# Nanobody substitutions against anaerobic ribonucleoside-triphosphate reductase-activating protein

The target is bacterial anaerobic ribonucleoside-triphosphate reductase-activating protein.

Target sequence: MDTQIRIAGIIKESIVDGPGIRMVVFAQGCKHNCPGCHNPQTHSFEGGTLVPIDHILEIARKNPLLDGITLSGGEPFEQAEALAVLAREAKKLHLDVMTYTGYTYEYLVAKASDHKGWKDLLDESDILVDGRFELDKRNLLLKFRGSENQRIIDLKKTRESGKVVEVSWK

Starting nanobody binder, numbered sequentially: QVQLVESGGGLVQSGDSLRLSCTASGRISDFFNTGWYRQAPGKRRELVADIASGGITYYADSVKGRFTISRDNTKDTVYLQMNSLKPEDTAVYYCNAFDIYPPEDYWGKGTQVTVSS

A model of the two together, with the target as the first chain:
């Protein structure tokens, strides 16, 4: 497939960016401009490297220890069409999909009809970490999020129930 | 064929610092990622630190806050500054360069780091 994603980097194996062993893809481009952002180098929409999705999938296939893929970086929903294709293909490899966003779940749902790929990326994601990083709510003890306002959402249960269901870690 | 040559390893005491260097025979900036792995006896090789061409860095939890990766594209060299070394940091440290067109890893021969208590 010829679909490409502009990415700031890939971590081939991480145990700190979601449950289990993850490959992390850092999307390039972000409009949120959060004070204290951890990845300010990902804000430009002209930086990073255009990478074919097939090459990202090839990296994933080479590591049978992976439990999932984490979509992070700048703002994944700025490249939602391409990342939805990547997520769909990753799920065919039996990898779960965790997606970080500076938007809230409610905003993404409300605006999905106005933005190509937003619904698709939500549908292909299993876990969503939503909300902007807020420096005044920073808590270094939190698992998989940087500030207390952010939520870790079980998207499968949320779709089934029609209301936000946060992940239970037990 | 790209060659990666590590240097800067050695025997040090707990709490000491070391700086590892890895020089590429080609342009280090042509690689998608460059970084450092380590392997202690009887353990699998593990990622220690990584830096993408766009500057994103990654560190293993065991070294975060103590180790710093950096890159000098004019010297085709990637560095690992290792501070507050502990005996559990004892390993052979390998330089890695990763290309994505197509996906392929290149490895150095490794440099020994030994931290005595």
């Amino acid at each position: 497939m010829d679909t490409q994603i502009r990415i700031a980097g890939i971590i081939k194996e991480s145990i700190v960016d979601g449950p289990g062993i993850r490959m992390v893809v850092f999307a390039q481009g972000c409009k949120h401009n959060c004070p204290g952002c951890h990845n300010p180098q990902t804000h430009s929409f002209e930086g990073g490297t255009l990478v074919p999705i097939d090459h990202i999938l090839e990296i994933a296939r080479k590591n049978p220890l992976l439990d999932g893929i984490t979509l992070s970086g700048g703002e994944p929903f700025e490249q939602a069409e391409a990342l939805a294709v990547l997520a769909r293909e990753a799920k065919k490899l039996h990898l779960d999909v965790m997606t970080y966003t500076g938007y809230t779940y409610e905003y993404l749902v409300a605006k999905a009809s106005d933005h190509k790929g937003w619904k698709d990326l939500l549908d292909e994601s299993d876990i969503l970490v939503d909300g902007r990083f807020e420096l005044d709510k920073r808590n270094l003890l939190l698992k998989f999020r940087g500030s207390e306002n952010q939520r870790i959402i079980d998207l499968k249960k949320t779709r089934e129930s029609g209301k936000v269901v946060e992940v239970s870690w037990k | 064929q790209v060659q990666l040559v590590e240097s800067g390893g050695g025997l040090v005491q707990s709490g000491d610092s070391l700086r590892l260097s890895c020089t590429a025979s080609g342009r280090i900036s042509d690689f998608f990622n460059t970084g450092w792995y380590r392997q202690a006896p009887g353990k699998r090789r593990e990622l220690v630190a990584d830096i993408a061409s766009g500057g994103i860095t990654y560190y293993a939890d065991s070294v975060k806050g103590r180790f710093t990766i950096s890159r000098d594209n004019t010297k085709d060299t990637v560095y690992l500054q290792m501070n507050s070394l502990k005996p559990e940091d004892t390993a052979v440290y390998y330089c890695n360069a990763f290309d994505i067109y197509p996906p392929e890893d290149y490895w150095g021969k490794g440099t020994q780091v030994t931290v005595s208590s």

All structures and changes in binding described here are computed predictions, not measurements.

Step 1. Three binder residues change: isoleucine 56 to tyrosine, isoleucine 100 to tryptophan and aspartate 105 to tryptophan. Ile56 (CDR2) touches target Ala8, Phe26, Gln41 and Thr42. In CDR3, Ile100 touches target Val51, His55 and Ile59, and Asp105 forms a salt bridge with target Lys12. Compared with the starting baseline, the variant shows a predicted loss of affinity. It has no reliable bound structure; added bulk or the missing charge could be responsible.

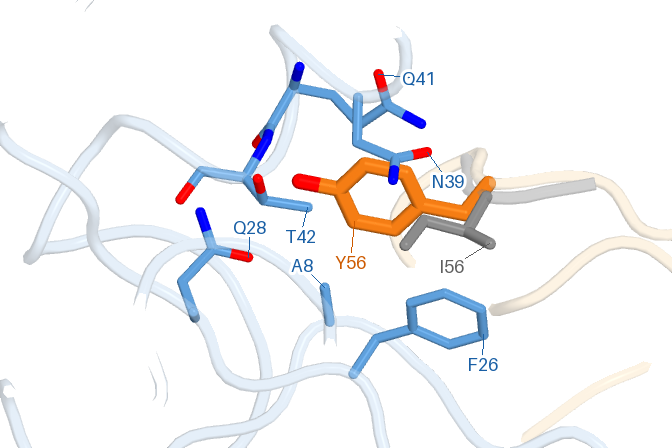
Isoleucine 56 to tyrosine, overlaid on the earlier pose near target Ala8 and Phe26, with the old side chain gray, the new one orange and target residues blue. Each close-up shows one of several predicted models, with close polar atoms joined by dashes; some don't hold up in repeat predictions, and the text doesn't count them.

Step 2. The substitution is isoleucine 100 to valine. Ile100 rests against target Val51 and Ile59, and its backbone hydrogen-bonds to target His55. Valine is predicted to be a setback. Its placement is uncertain, but a side chain one carbon shorter may underfill this hydrophobic patch.

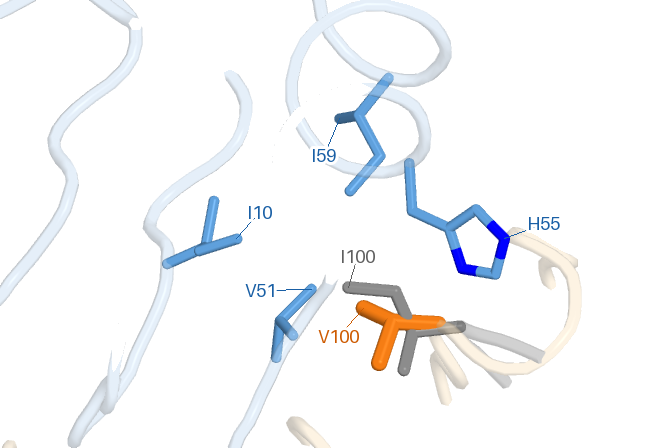
Isoleucine 100 to valine, with target Val51, His55 and Ile59.

Step 3. The substitution is proline 103 to tyrosine. Pro103 (CDR3) lies against the target helix at His55, Glu58 and Ile59, with a backbone hydrogen bond to target Lys62. The change is expected to reduce affinity. No dependable pose emerges, though proline's rigid ring may be what shapes the loop to the helix.

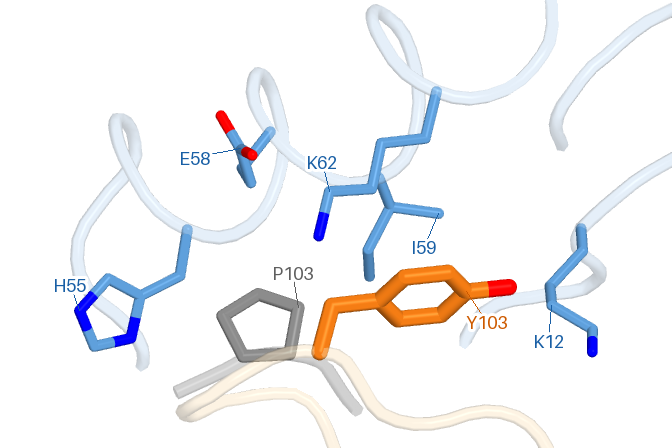
Proline 103 to tyrosine, with target His55, Glu58, Ile59 and Lys62.

Step 4. The substitution is tyrosine 101 to methionine. Tyr101 (CDR3) touches target Pro52 and His55 and hydrogen-bonds to the backbone of target Leu50. The computed effect on binding is favorable, and this becomes the baseline. Met101 keeps both packing partners without the hydrogen bond, suggesting that a flexible nonpolar chain fits better than the ring.

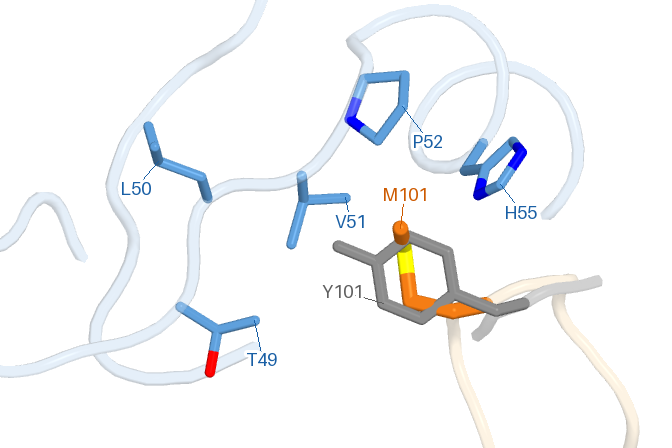
Tyrosine 101 to methionine, with target Leu50, Pro52 and His55.

Step 5. CDR2 takes glycine 55 to lysine, isoleucine 56 to glycine and tyrosine 58 to phenylalanine. Gly55 grazes target Gln41, Ile56 touches target Ala8, Phe26 and Gln41, and Tyr58 touches target Ile11, Ser14 and Val16. The modelled effect is strongly unfavorable for binding. The complex cannot be placed with confidence; stripping the side chain from position 56 is one possible cause among the three.

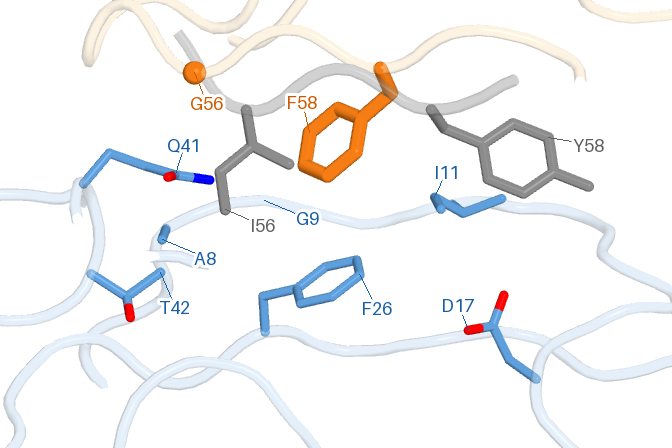
Tyrosine 58 to phenylalanine and isoleucine 56 to glycine, with target Ala8, Ile11 and Phe26.

Step 6. The substitution is tyrosine 58 to glycine, at the residue covering target Ile11, Ser14 and Val16. Against the baseline, this binder is predicted to lose affinity. Gly58 only brushes target Ile11, so the position probably needs a side chain to cover that residue.

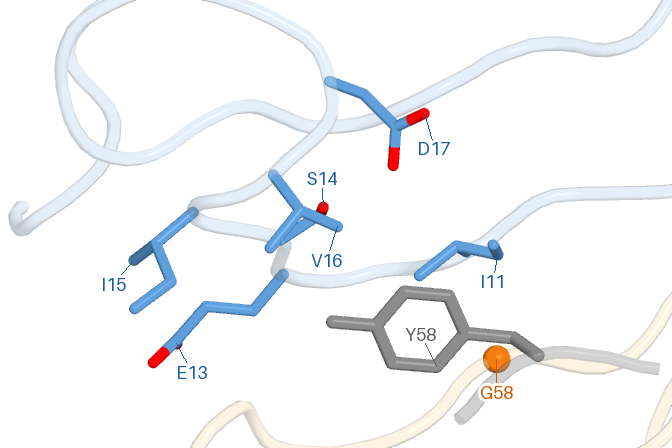
Tyrosine 58 to glycine, with target Ile11, Ser14 and Val16.

Step 7. The substitution is proline 103 to leucine, where proline meets target His55, Glu58, Ile59 and Lys62. In the prediction, leucine is a setback. Leu103 retains target Glu58 and Ile59 but loses His55 and the hydrogen bond to Lys62. Hydrophobicity apparently cannot replace proline's shape.

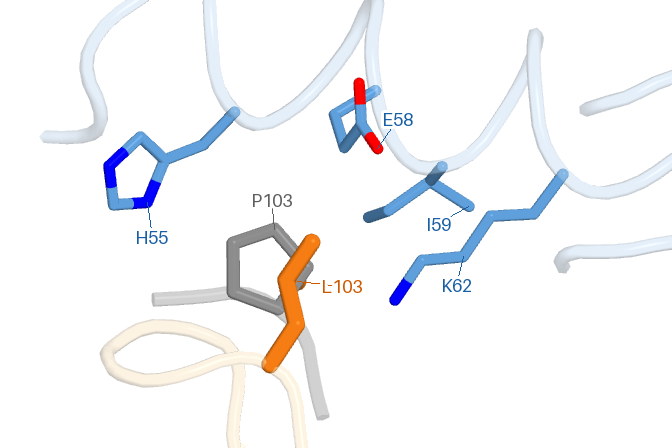
Proline 103 to leucine, with target His55, Glu58, Ile59 and Lys62.

Step 8. The substitution is isoleucine 56 to leucine. Ile56 sits against target Ala8, Phe26 and Gln41. The change is computed to enhance affinity and joins the baseline. Leu56 keeps target Ala8 and Phe26 and exchanges Gln41 for Asn39 and Thr42. Binder Tyr58 gains hydrogen bonds to target Ser14 and Asp17, and binder Leu47 reaches target Ile11, although binder Met101 leaves target His55. Moving the side-chain branch outward may let CDR2 settle more closely.

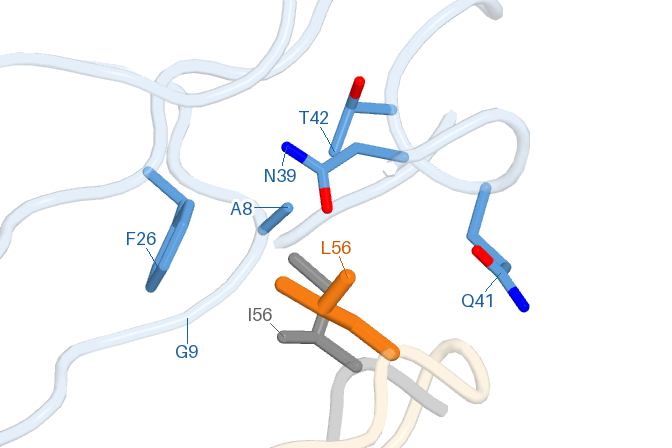
Isoleucine 56 to leucine, with target Ala8, Phe26, Asn39 and Thr42.

Step 9. The substitutions are phenylalanine 32 to leucine, aspartate 50 to phenylalanine and glycine 54 to valine. Phe32 (CDR1) touches target Ile7, Gly9, Ile10 and Thr49. In CDR2, Asp50 only grazes target Ile10 and Ile11, and Gly54 grazes target Gln41. The predicted effect on binding is favorable, and all three enter the baseline. Leu32 keeps its partners except Thr49, Phe50 packs against target Ile10 and Ile11, and Val54 meets target Ala8. Binder Ile100 and Met101 gain packing on target His55, while binder Leu47 loses target Ile11 and binder Leu56 loses target Ala8. Better nonpolar coverage of the target strand is a plausible reason, but no single substitution can be credited.

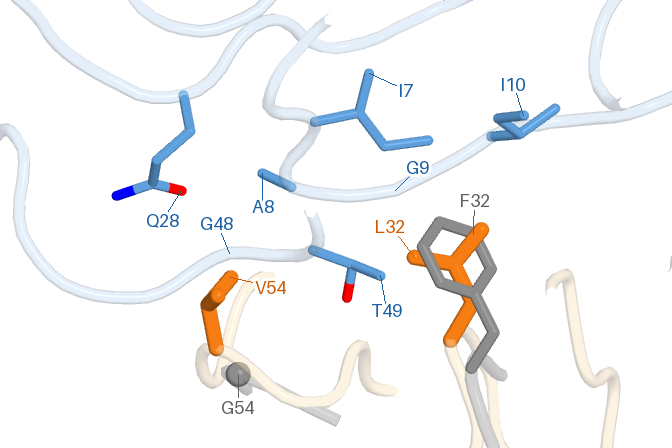
Phenylalanine 32 to leucine and glycine 54 to valine, with target Ile7, Ala8, Gly9 and Ile10.

Step 10. The substitution is valine 54 to isoleucine, at the residue resting on target Ala8. The modelled effect is unfavorable for binding. Ile54 keeps Ala8 and adds target Gln41, which also hydrogen-bonds to the backbone of binder Gly55. These added contacts do not explain the result.

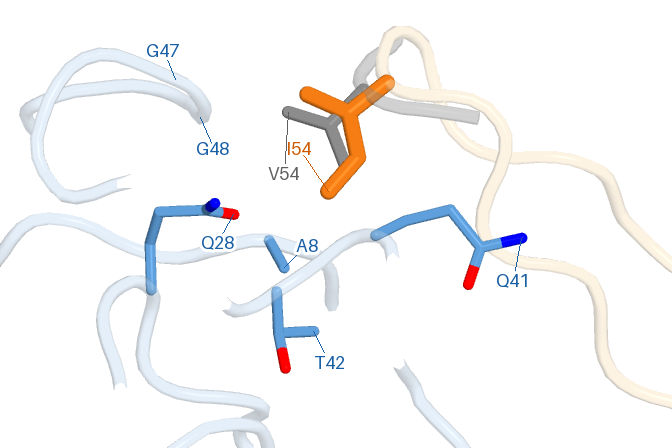
Valine 54 to isoleucine, with target Ala8 and Gln41.

Step 11. The substitution is proline 103 to aspartate. Pro103 here touches target His55, Glu58 and Ile59. Relative to the baseline, predicted affinity falls. Asp103 keeps target Ile59 and forms salt bridges with target Lys12 and Lys62, and a few contacts appear outside CDR3. However, binder Phe98 leaves target Ile59, and binder Ile100 loses its packing and hydrogen bond with target His55. The charge pairs seem not to repay a disturbed loop.

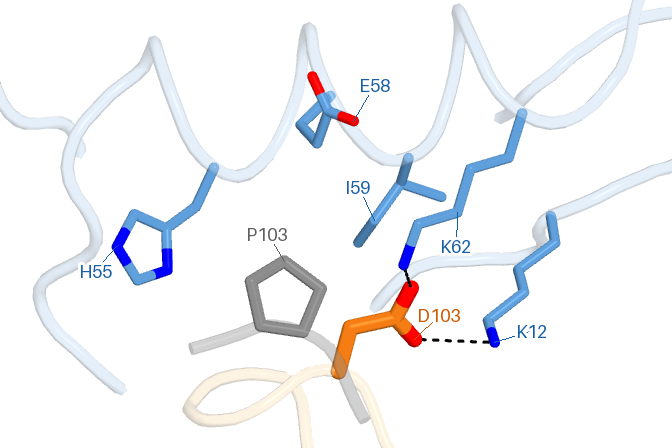
Proline 103 to aspartate, with target Lys12, Ile59 and Lys62.

Step 12. The substitutions are leucine 32 to arginine, serine 53 to asparagine and isoleucine 100 to threonine. Leu32 touches target Ile7, Gly9 and Ile10, Ser53 (CDR2) grazes target Thr49, and Ile100 touches target Val51, His55 and Ile59. The set is predicted to be a large setback. It yields no trustworthy pose, perhaps because polar groups now face two hydrophobic patches.

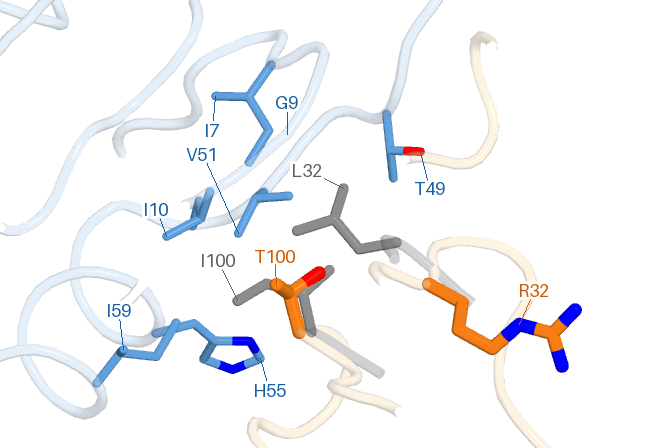
Leucine 32 to arginine and isoleucine 100 to threonine, with target Ile7, Ile10, Val51 and Ile59.

Step 13. The substitutions are phenylalanine 50 to tryptophan, methionine 101 to proline and proline 103 to phenylalanine. Phe50 touches target Ile10 and Ile11, Met101 touches target Val51, Pro52 and His55, and Pro103 touches target His55, Glu58 and Ile59. Together they are expected to reduce affinity sharply. On the target, Trp50 trades Ile10 for Phe26, Pro101 keeps only His55, and Phe103 trades His55 for Lys62. Binder Ile100 loses its backbone hydrogen bond, while binder Gly55 gains one to target Gln41. Relocating the proline may distort CDR3, though the three effects are not separable.

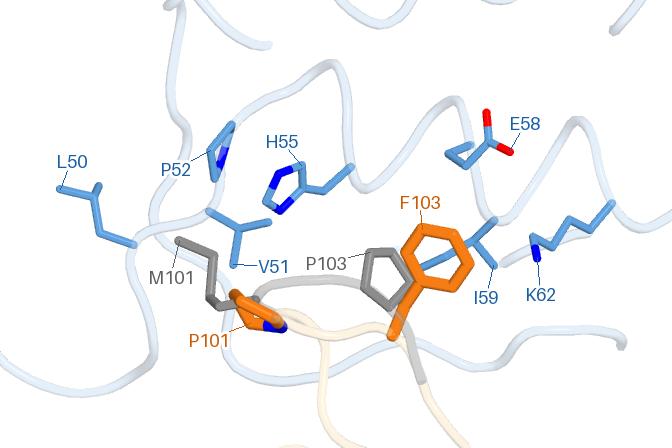
Proline 103 to phenylalanine and methionine 101 to proline, with target Pro52, His55, Glu58 and Ile59.

Step 14. The substitution is isoleucine 100 to leucine, where isoleucine packs against target Val51, His55 and Ile59. The computed effect on binding is strongly unfavorable. Leu100 keeps those partners and the backbone hydrogen bond, and adds target Ile10, so the contacts leave the loss unexplained. The site may depend on isoleucine's exact shape.

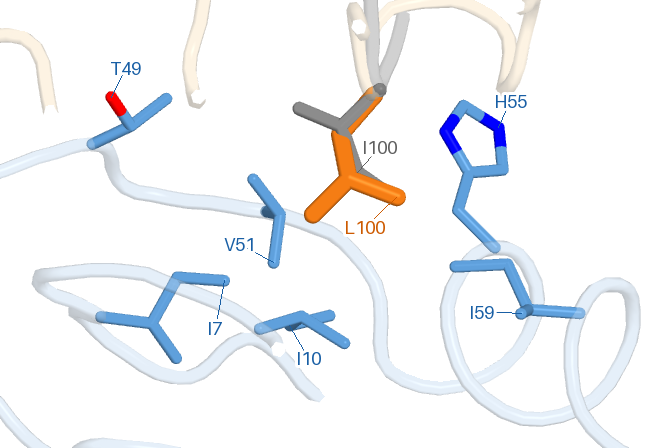
Isoleucine 100 to leucine, with target Ile10, Val51, His55 and Ile59.

Step 15. The substitution is tyrosine 58 to asparagine. Tyr58 now touches target Ile11 and hydrogen-bonds to target Asp17. The modelled effect is about neutral for binding, and the baseline keeps tyrosine. Asn58 loses that bond but still covers target Ile11, unlike glycine, and binder Gly55 gains a backbone hydrogen bond to target Gln41. A modest side chain appears sufficient on this baseline.

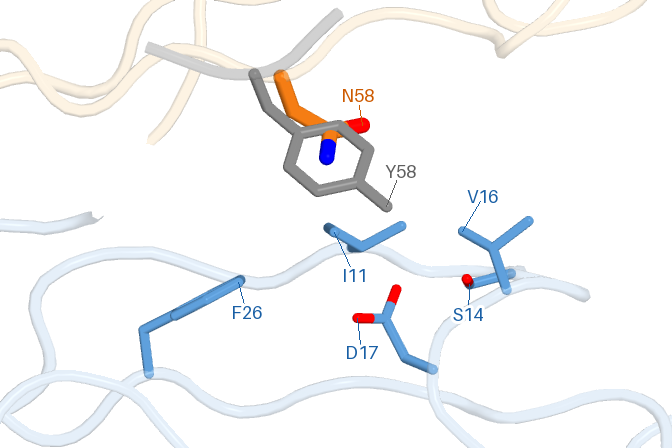
Tyrosine 58 to asparagine, with target Ile11 and Asp17.

Step 16. The substitution is serine 53 to asparagine, at a residue that just brushes target Thr49. Compared with the baseline, the binder shows essentially no predicted change in affinity, and serine stays. Asn53 makes no lasting target contact, so this position probably contributes little.

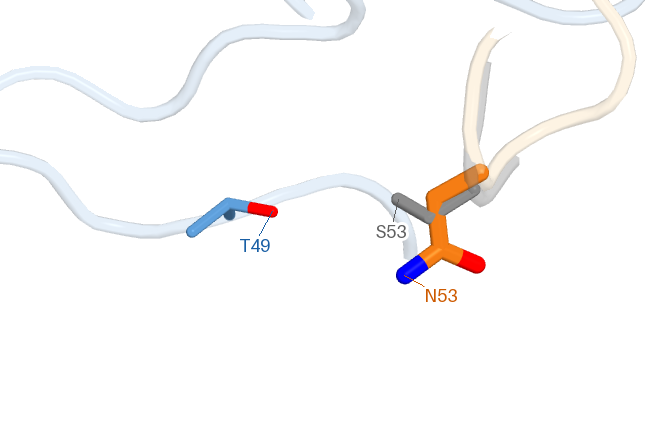
Serine 53 to asparagine, with target Thr49.

Step 17. The substitutions are leucine 56 to tyrosine, phenylalanine 98 to arginine and methionine 101 to isoleucine. Leu56 touches target Phe26, Phe98 (CDR3) touches target Lys12 and Ile59, and Met101 touches target Val51, Pro52 and His55. The prediction is a major setback. No binding mode is well supported; repulsion between Arg98 and target Lys12 is one untested explanation.

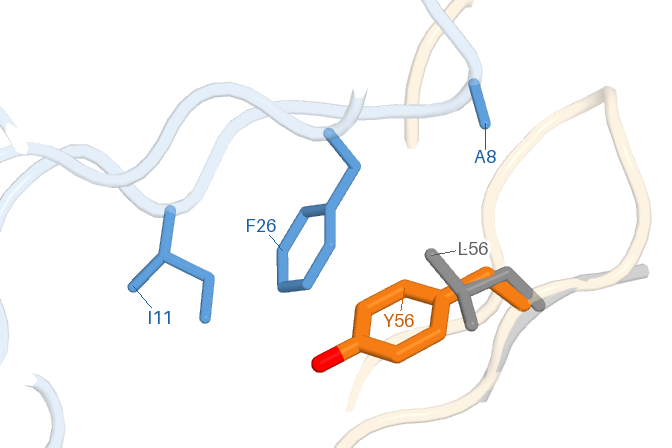
Leucine 56 to tyrosine, overlaid on the earlier pose, with target Ala8, Ile11 and Phe26.

Step 18. The substitution is isoleucine 100 to lysine, at the residue lodged against target Val51, His55 and Ile59. The change is computed to reduce affinity greatly. Its pose is uncertain, but a long, charged chain probably fits poorly in a nonpolar site that rejects even valine and leucine.

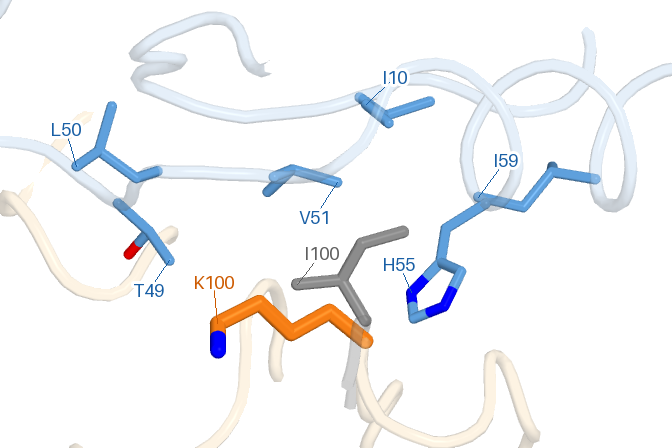
Isoleucine 100 to lysine, with target Val51, His55 and Ile59.

The best design is the baseline from step 9, carrying Leu32, Phe50, Val54, Leu56 and Met101. It is predicted to bind far better than the start, with moderate confidence in the modelled interface.

Final sequence: QVQLVESGGGLVQSGDSLRLSCTASGRISDFLNTGWYRQAPGKRRELVAFIASVGLTYYADSVKGRFTISRDNTKDTVYLQMNSLKPEDTAVYYCNAFDIMPPEDYWGKGTQVTVSS

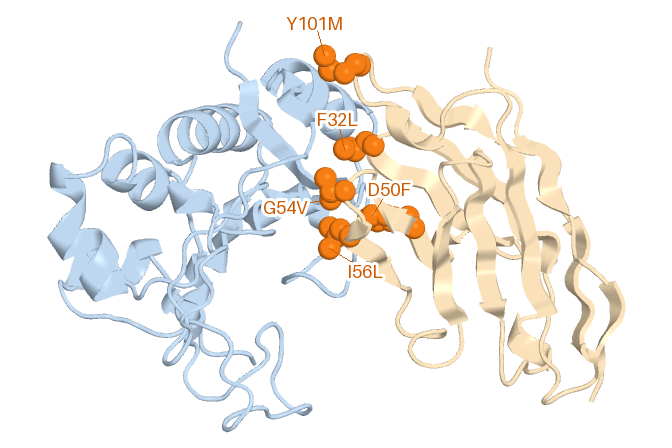
The final complex, with the target pale blue, the binder pale orange and side chains that differ from the start as orange spheres.

The predictions favor well-fitted nonpolar side chains on two target surfaces. Along target Ile7 to Ile11 and neighboring Phe26, they favor binder Leu56 and, as a group, Leu32, Phe50 and Val54. Binder position 58 needs a side chain against target Ile11, with tyrosine or asparagine serving, while position 53 accepts serine or asparagine. Against target Val51, Pro52 and the helix bearing His55 and Ile59, they favor binder Ile100, flexible Met101 and rigid Pro103.

The final model also retains binder Asn33 hydrogen-bonded to the backbone of target Ile10, binder Asp61 against target Val16, and binder Phe98 and Asp105 at target Lys12, though none is tested alone. The predictions argue against replacing Ile100 or Pro103, enlarging Val54, reducing position 58 to glycine, or putting charge on the hydrophobic patches. Extra contacts, even salt bridges, do not by themselves improve predicted binding.